Student: The target is S-adenosylmethionine decarboxylase proenzyme. Where does our 77-residue minibinder sit on it?

Target sequence: MDTKHLKVLGLGDPEIMGDATLVRTFMEKLIKEVGMRPLGEPTVHDVPLDLKKLGVAPFEDEGGVTTQIVGYHTLSTSHAAIHTWPLRKEFHLDLYSCRNFDAKQVEEFIKNYFKCTKTKISNLTYATEW

Starting binder: GSLSVEEAAERIAQILRNAGFEVSPELLEKLRQALEAGNDRELFQAVLEVMYKKGASPGQQMEVTVEVMPVLPEFRN

Computed backbone of the complex, before any changes:
């Protein structure tokens, strides 16, 4: 059984990628797009960071707390993970699956959901026959 | 779950070390306390803060985050 890895690095709407509810909904919809059954609900956490308290120079002018979202969903034959940086308007998504899925359809769903202006996409197949 | 608090904290610490980040005793204790309290927000804050302080790129942060998140269900189940 071949394993497929879709990796998407996207620039998009920070209001969407900074909202834990919207990212959770994205994770739920992504599973339907790939035609898989969830093993429960996605785990999605909003992670506020105080950049001034951390003393990170590139973000000093942005002030107080910025919220990143981390999400993960385990499926019977797959997993999906997302991490967002709303201040950068950037997210990274990994999708590993032992089932075939329509990569073009999934890529368009991702682009439309986050209103992406730019993406970098890697779609790899790992053959398990040696 | 199948992991003790100490085992889960050490797995997360090792993920950070494999990605090139130092794990001080203070950070390890923060990880342990967050896991013991069931406070995933504090756990990810601690993990992300050490990476931000070292100027880690989004890609470097994602490499860690992708590996940390599966530890949580294993610890709690």
């Amino acid at each position: 059984m071949d394993t497929k890895h879709l990796k998407v690095l996207g620039l998009g709407d920070p209001e969407i990628m900074g909202d834990a509810t919207l990212v959770r909904t994205f994770m739920e919809k992504l599973i339907k797009e790939v035609g898989m059954r969830p093993l429960g609900e996605p785990t999605v956490h909003d992670v506020p960071l105080d950049l001034k308290k951390l003393g990170v120079a590139p973000f000093e002018d942005e002030g107080g707390v910025t919220t990143q979202i981390v999400g993960y969903h385990t499926l019977s034959t797959s997993h999906a993970a997302i991490h967002t940086w709303p201040l950068r308007k950037e997210f990274h998504l990994d999708l590993y699956s032992c089932r075939n899925f329509d990569a073009k359809q999934v890529e368009e769903f991702i682009k439309n959901y986050f209103k992406c202006t730019k993406t970098k996409i890697s779609n790899l197949t790992y053959a398990t026959e040696w | 779950g199948s992991l003790s608090v100490e085992e889960a904290a050490e797995r997360i610490a090792q993920i950070l070390r494999n990605a090139g980040f130092e794990v001080s005793p203070e950070l390890l204790e923060k990880l342990r306390q967050a896991l013991e309290a069931g406070n995933d927000r504090e756990l990810f804050q601690a993990v992300l803060e050490v990476m931000y302080k070292k100027g880690a790129s989004p890609g470097q942060q994602m490499e860690v985050t992708v590996e940390v998140m599966p530890v949580l269900p294993e610890f709690r189940n």

Tutor: Binder helices 3 and 4 lie across a face made mostly of target strands. All structures and binding effects here are computed, not measured.

Student: The first candidate puts tyrosine in place of binder Asp40, which hydrogen-bonds to target His45, and isoleucine in place of Pro58, which rests against target Trp85, Arg88 and Glu90. What happens?

Tutor: It is a poorer predicted binder, so the start remains the baseline. Tyr40 only grazes His45, Ile58 shifts toward target His83 and His92, and hydrogen bonds to target Trp85 and His83 disappear. Either mutation could be responsible.

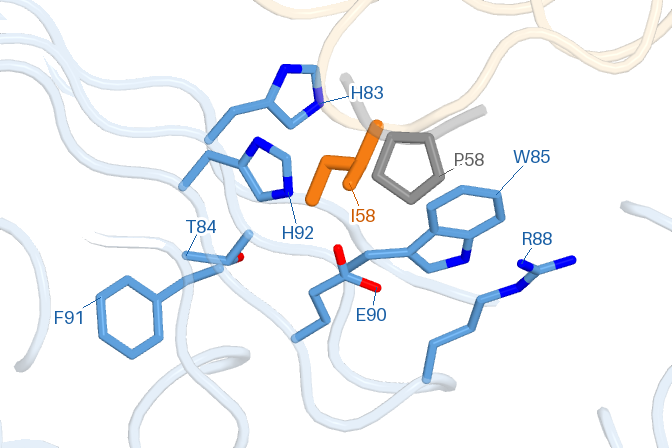
Isoleucine in place of Pro58 near target Trp85 and Glu90, with the old side chain gray, the new orange and target residues blue. In every panel, a dashed line is a polar contact in that particular model; the text follows the consensus of the predictions, so the two can differ.

Student: What about serine in place of Gly59, which just brushes target His92?

Tutor: That is predicted to improve binding and joins the baseline. Serine's contact is equally faint, so the contacts don't explain it; perhaps it steadies helix 4 better than flexible glycine.

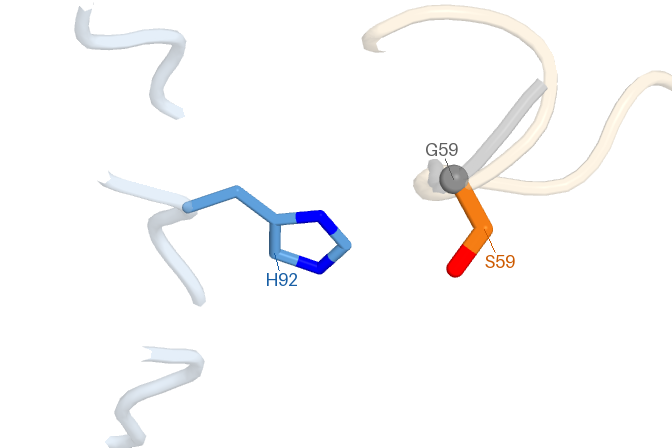
Serine in place of Gly59 near target His92.

Student: And methionine in place of Pro58, against target Trp85, Arg88 and Glu90?

Tutor: It underperforms badly in silico. Methionine keeps those neighbors, while binder Phe44 loses target His45. Proline's rigidity may suit this early part of helix 4.

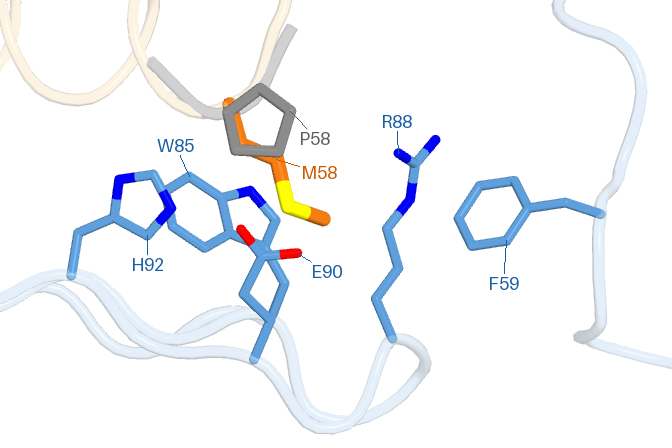
Methionine in place of Pro58 near target Trp85, Arg88 and Glu90.

Student: Next is histidine in place of Lys53, which touches target Leu54, with aspartate in place of Ser59, beside target His92.

Tutor: The pair is expected to hurt. His53 hydrogen-bonds to Leu54's backbone and Asp59 to His92, but binder Asp40 loses its bond to target His45. The new bonds may not repay the cost of shedding water.

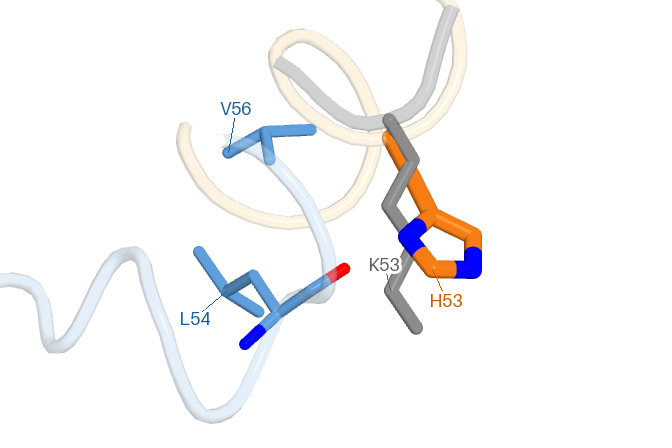
Histidine in place of Lys53 near target Leu54 and Val56.

Student: Binder Tyr52 touches target Leu49 and Leu51 and hydrogen-bonds to Gln68; binder Pro58 and Gln61 meet target Trp85. What about methionine in place of Tyr52, tryptophan in place of Pro58 and phenylalanine in place of Gln61?

Tutor: By the model, that is far less likely to bind. All three touch Trp85, and bonds form to target His83 and His92, but those to Gln68, Trp85 and His45 vanish. Extra bulk apparently cannot replace that polar fit.

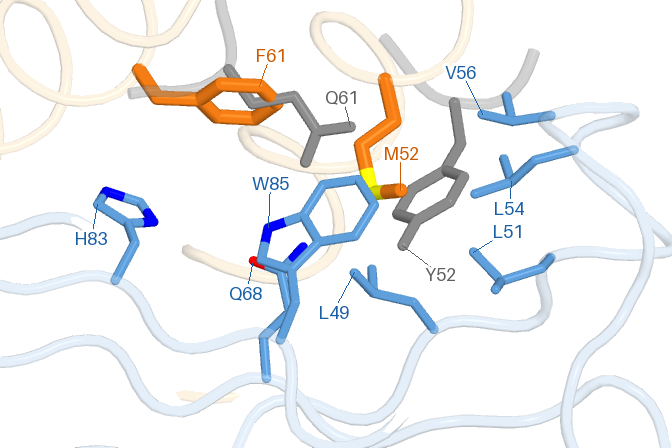
Methionine in place of Tyr52 and phenylalanine in place of Gln61 near target Gln68 and Trp85.

Student: Binder Leu48 touches target Val47 and Leu49, and binder Thr65 hydrogen-bonds to target His83. Suppose we have asparagine in place of Leu48, glutamine in place of Thr65 and leucine in place of Tyr52, target Gln68's partner?

Tutor: This is a much poorer predicted binder, with no reliable placement on the target. Lost hydrophobic packing and the missing tyrosine hydroxyl are plausible causes, but the mutations can't be separated.

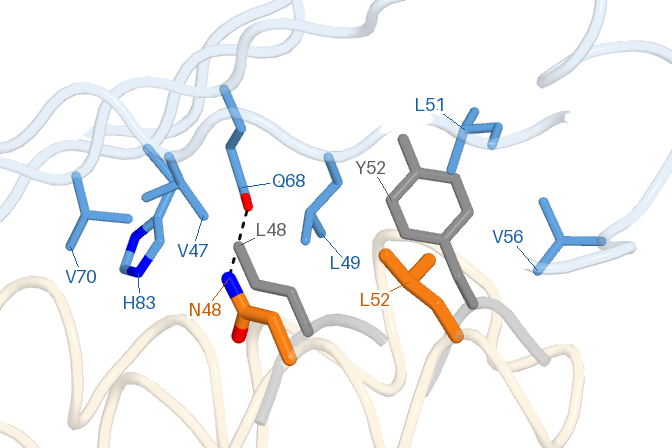
Leucine in place of Tyr52 and asparagine in place of Leu48 near target Val47, Leu49 and Gln68.

Student: How about glutamate in place of Asp40, which bonds to target His45?

Tutor: It outperforms the baseline in silico and is kept. Glu40 hydrogen-bonds to both target His45 and Tyr72, probably because its extra methylene gives it the reach. Binder Phe44 also gains Tyr72, though it loses target Val47.

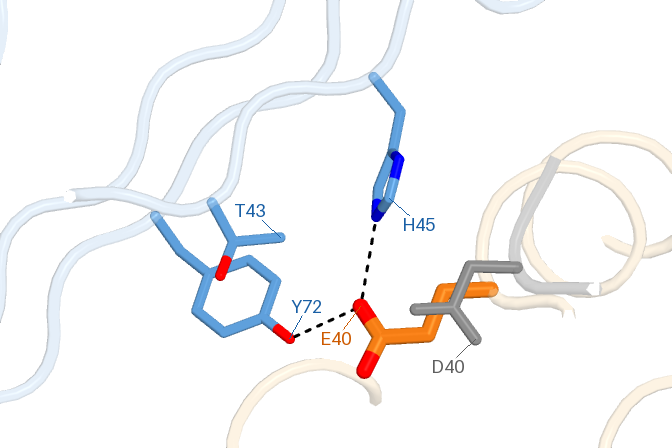
Glutamate in place of Asp40 near target His45 and Tyr72.

Student: Then threonine in place of that bridging Glu40, with tyrosine in place of Met69, which lies against target Tyr72 and Ala81?

Tutor: Together they are predicted to impair binding. Tyr69 spreads further and bonds to target Val70's backbone, but Thr40 makes neither of glutamate's hydrogen bonds. That loss may outweigh the gain.

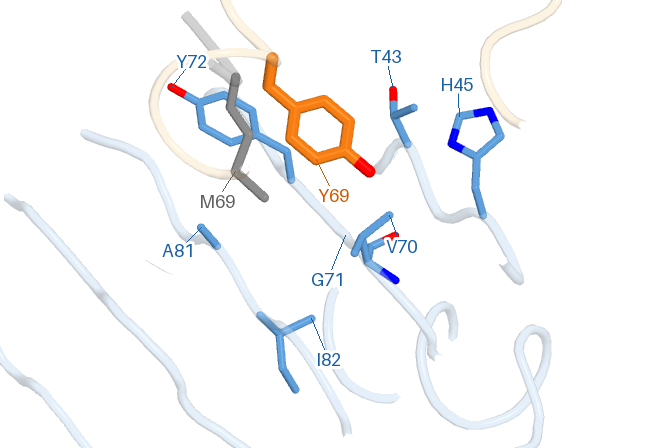
Tyrosine in place of Met69 near target Val70 and Tyr72.

Student: Binder Phe44 touches target His45, Val70 and Tyr72. What about leucine in place of Phe44, arginine in place of Lys53, which skims target Leu54, and valine in place of Leu72, which touches target Tyr72?

Tutor: That candidate underperforms in silico. Arg53 bonds to Leu54's backbone, but binder positions 40, 44 and 72 all lose Tyr72, suggesting that the smaller side chains leave this ring poorly covered.

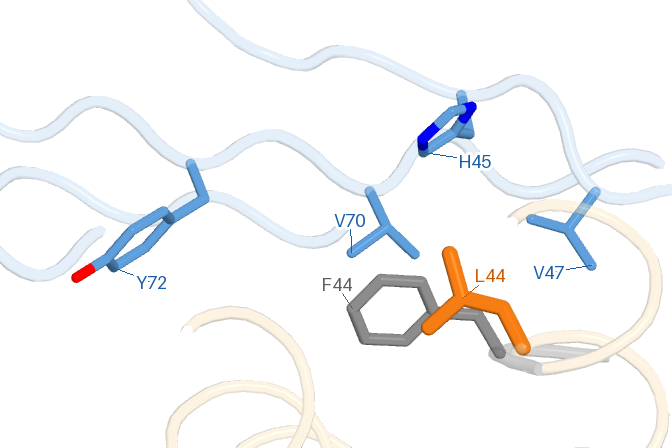
Leucine in place of Phe44 near target His45, Val47, Val70 and Tyr72.

Student: And phenylalanine in place of Met62, which sits on target Ala81, His92, Leu93 and Asp94?

Tutor: Predicted binding is essentially unchanged, so the baseline stands. The ring adds target Ile82 and His83, but methionine may already fill the space adequately.

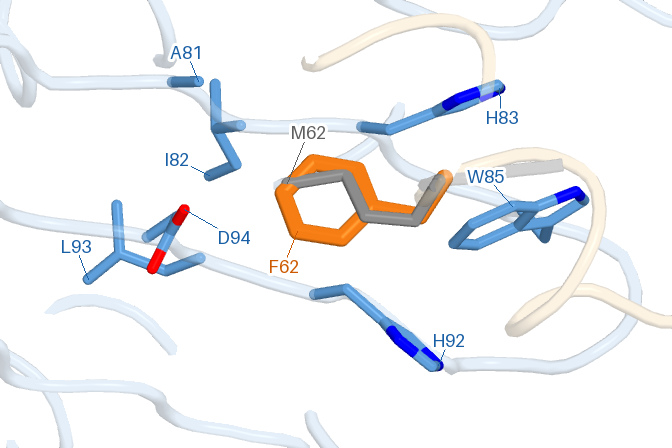
Phenylalanine in place of Met62 near target Ala81, His83 and His92.

Student: What of isoleucine in place of Glu49, against target Leu54?

Tutor: It is expected to hurt. Isoleucine touches the same leucine, so the contacts offer no explanation.

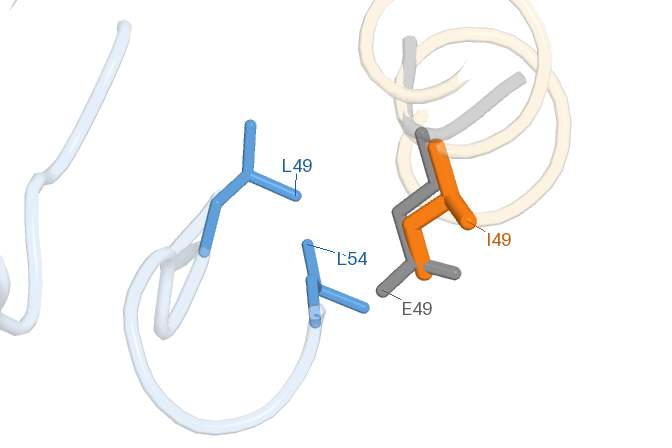
Isoleucine in place of Glu49 near target Leu49 and Leu54.

Student: And threonine in place of Ser24, in a binder loop with no lasting target contact?

Tutor: It makes no clear difference in silico and isn't adopted. Threonine stays off the interface too.

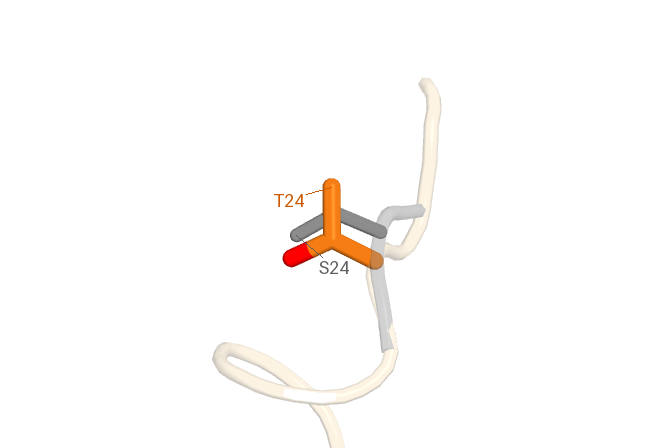
Threonine in place of Ser24, with no target residue close enough to draw.

Student: Now take isoleucine in place of Glu49, phenylalanine in place of Met62 and methionine in place of Thr65. The old residues meet target Leu54, the Ala81 patch and His83, respectively.

Tutor: This is a better predicted binder, and all three enter the baseline. Ile49 adds target Leu49, Phe62 adds Ile82 and His83, and Met65 trades a hydrogen bond for packing against target Val70 and His83. Since the first two didn't help alone, Met65 or the combination probably matters, perhaps by forming a continuous nonpolar surface.

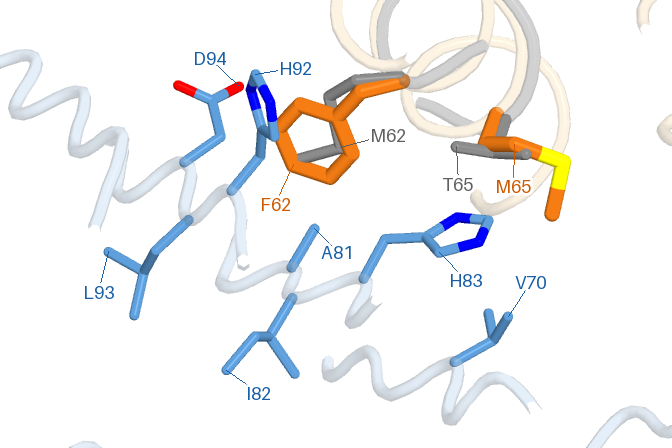
Phenylalanine in place of Met62 and methionine in place of Thr65 near target Val70, His83 and His92.

Student: What about threonine in place of Ser24, away from the interface, with valine in place of Pro73, which touches target Tyr72?

Tutor: The model makes this more likely to bind, and both are kept. Val73 still touches Tyr72, and binder Arg76 gains a hydrogen bond to target Thr43. Thr24 was neutral earlier, so valine is the likelier cause, possibly by relieving a proline's distortion of helix 4.

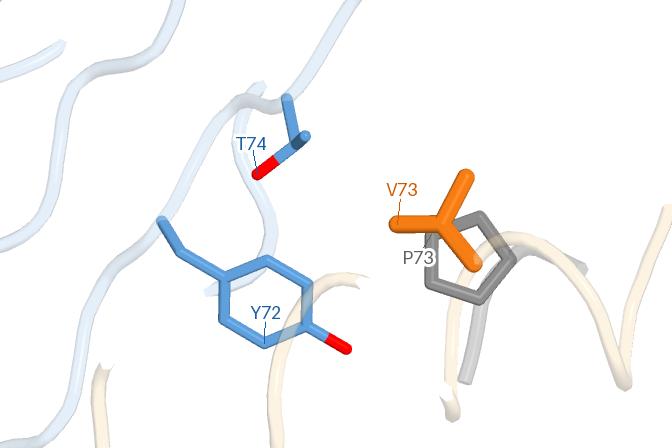
Valine in place of Pro73 near target Tyr72 and Thr74.

Student: And arginine in place of both Phe44, on target His45, Val47, Val70 and Tyr72, and Leu48, on target Leu49 and His83?

Tutor: That is predicted to impair binding severely, and no dependable bound arrangement emerges. Burying two positive charges against a largely nonpolar patch is probably too costly.

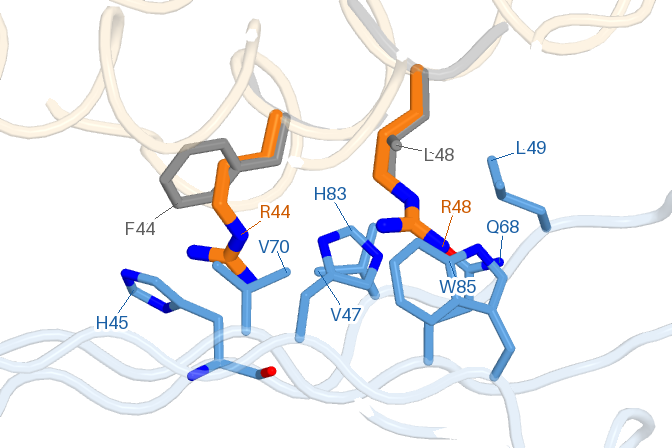
Arginine in place of Phe44 and Leu48, laid onto the earlier design's pose near target Val47, Leu49 and Val70.

Student: How does proline in place of Met69, on target Tyr72 and Ala81, fare?

Tutor: It underperforms in silico. Pro69 keeps Tyr72 but loses Ala81, and binder Arg76 loses its bond to target Thr43. Proline lacks a backbone amide hydrogen and may bend the helix.

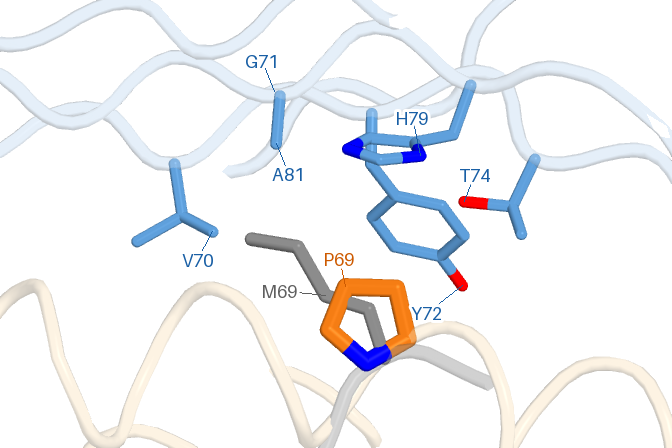
Proline in place of Met69 near target Tyr72 and Ala81.

Student: Which design comes out best overall?

Tutor: The one carrying Thr24, Glu40, Ile49, Ser59, Phe62, Met65 and Val73. It is a far better predicted binder than the start, with a confidently modelled interface.

Final binder: GSLSVEEAAERIAQILRNAGFEVTPELLEKLRQALEAGNERELFQAVLIVMYKKGASPSQQFEVMVEVMPVLVEFRN

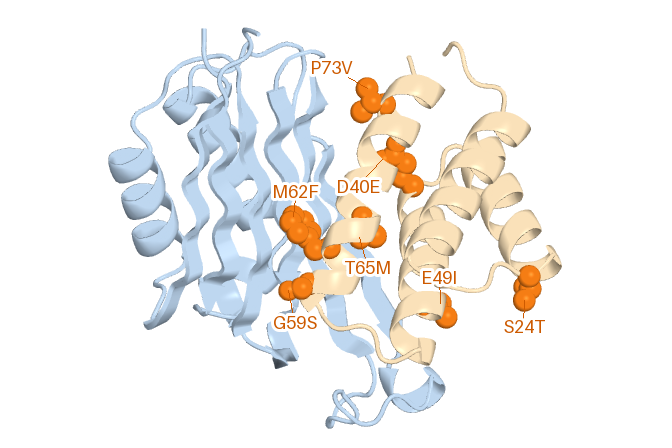
The final complex, target pale blue and binder pale orange, with side chains that differ from the start as orange spheres.

Student: So what does this target want from a binder?

Tutor: On helix 3, the predictions favor hydrophobic Phe44 and Leu48 over the patch around target Val47, Leu49 and Val70. Polar partners flank them: binder Glu40 reaches target His45 and Tyr72, and binder Tyr52 reaches target Gln68. Binder Arg41, never varied, forms a salt bridge with target Asp46.

On helix 4, they favor Pro58 and Gln61 beside target Trp85, serine at 59, and nonpolar side chains along target His83, Ala81 and Tyr72: phenylalanine or methionine at 62, methionine at 69, valine at 73, and methionine at 65 when accompanied by Ile49 and Phe62.

They disfavor charge in the hydrophobic center, replacing Pro58, proline later in helix 4, and trading established hydrogen bonds for new ones elsewhere, though several of these lessons rest on mutations made together.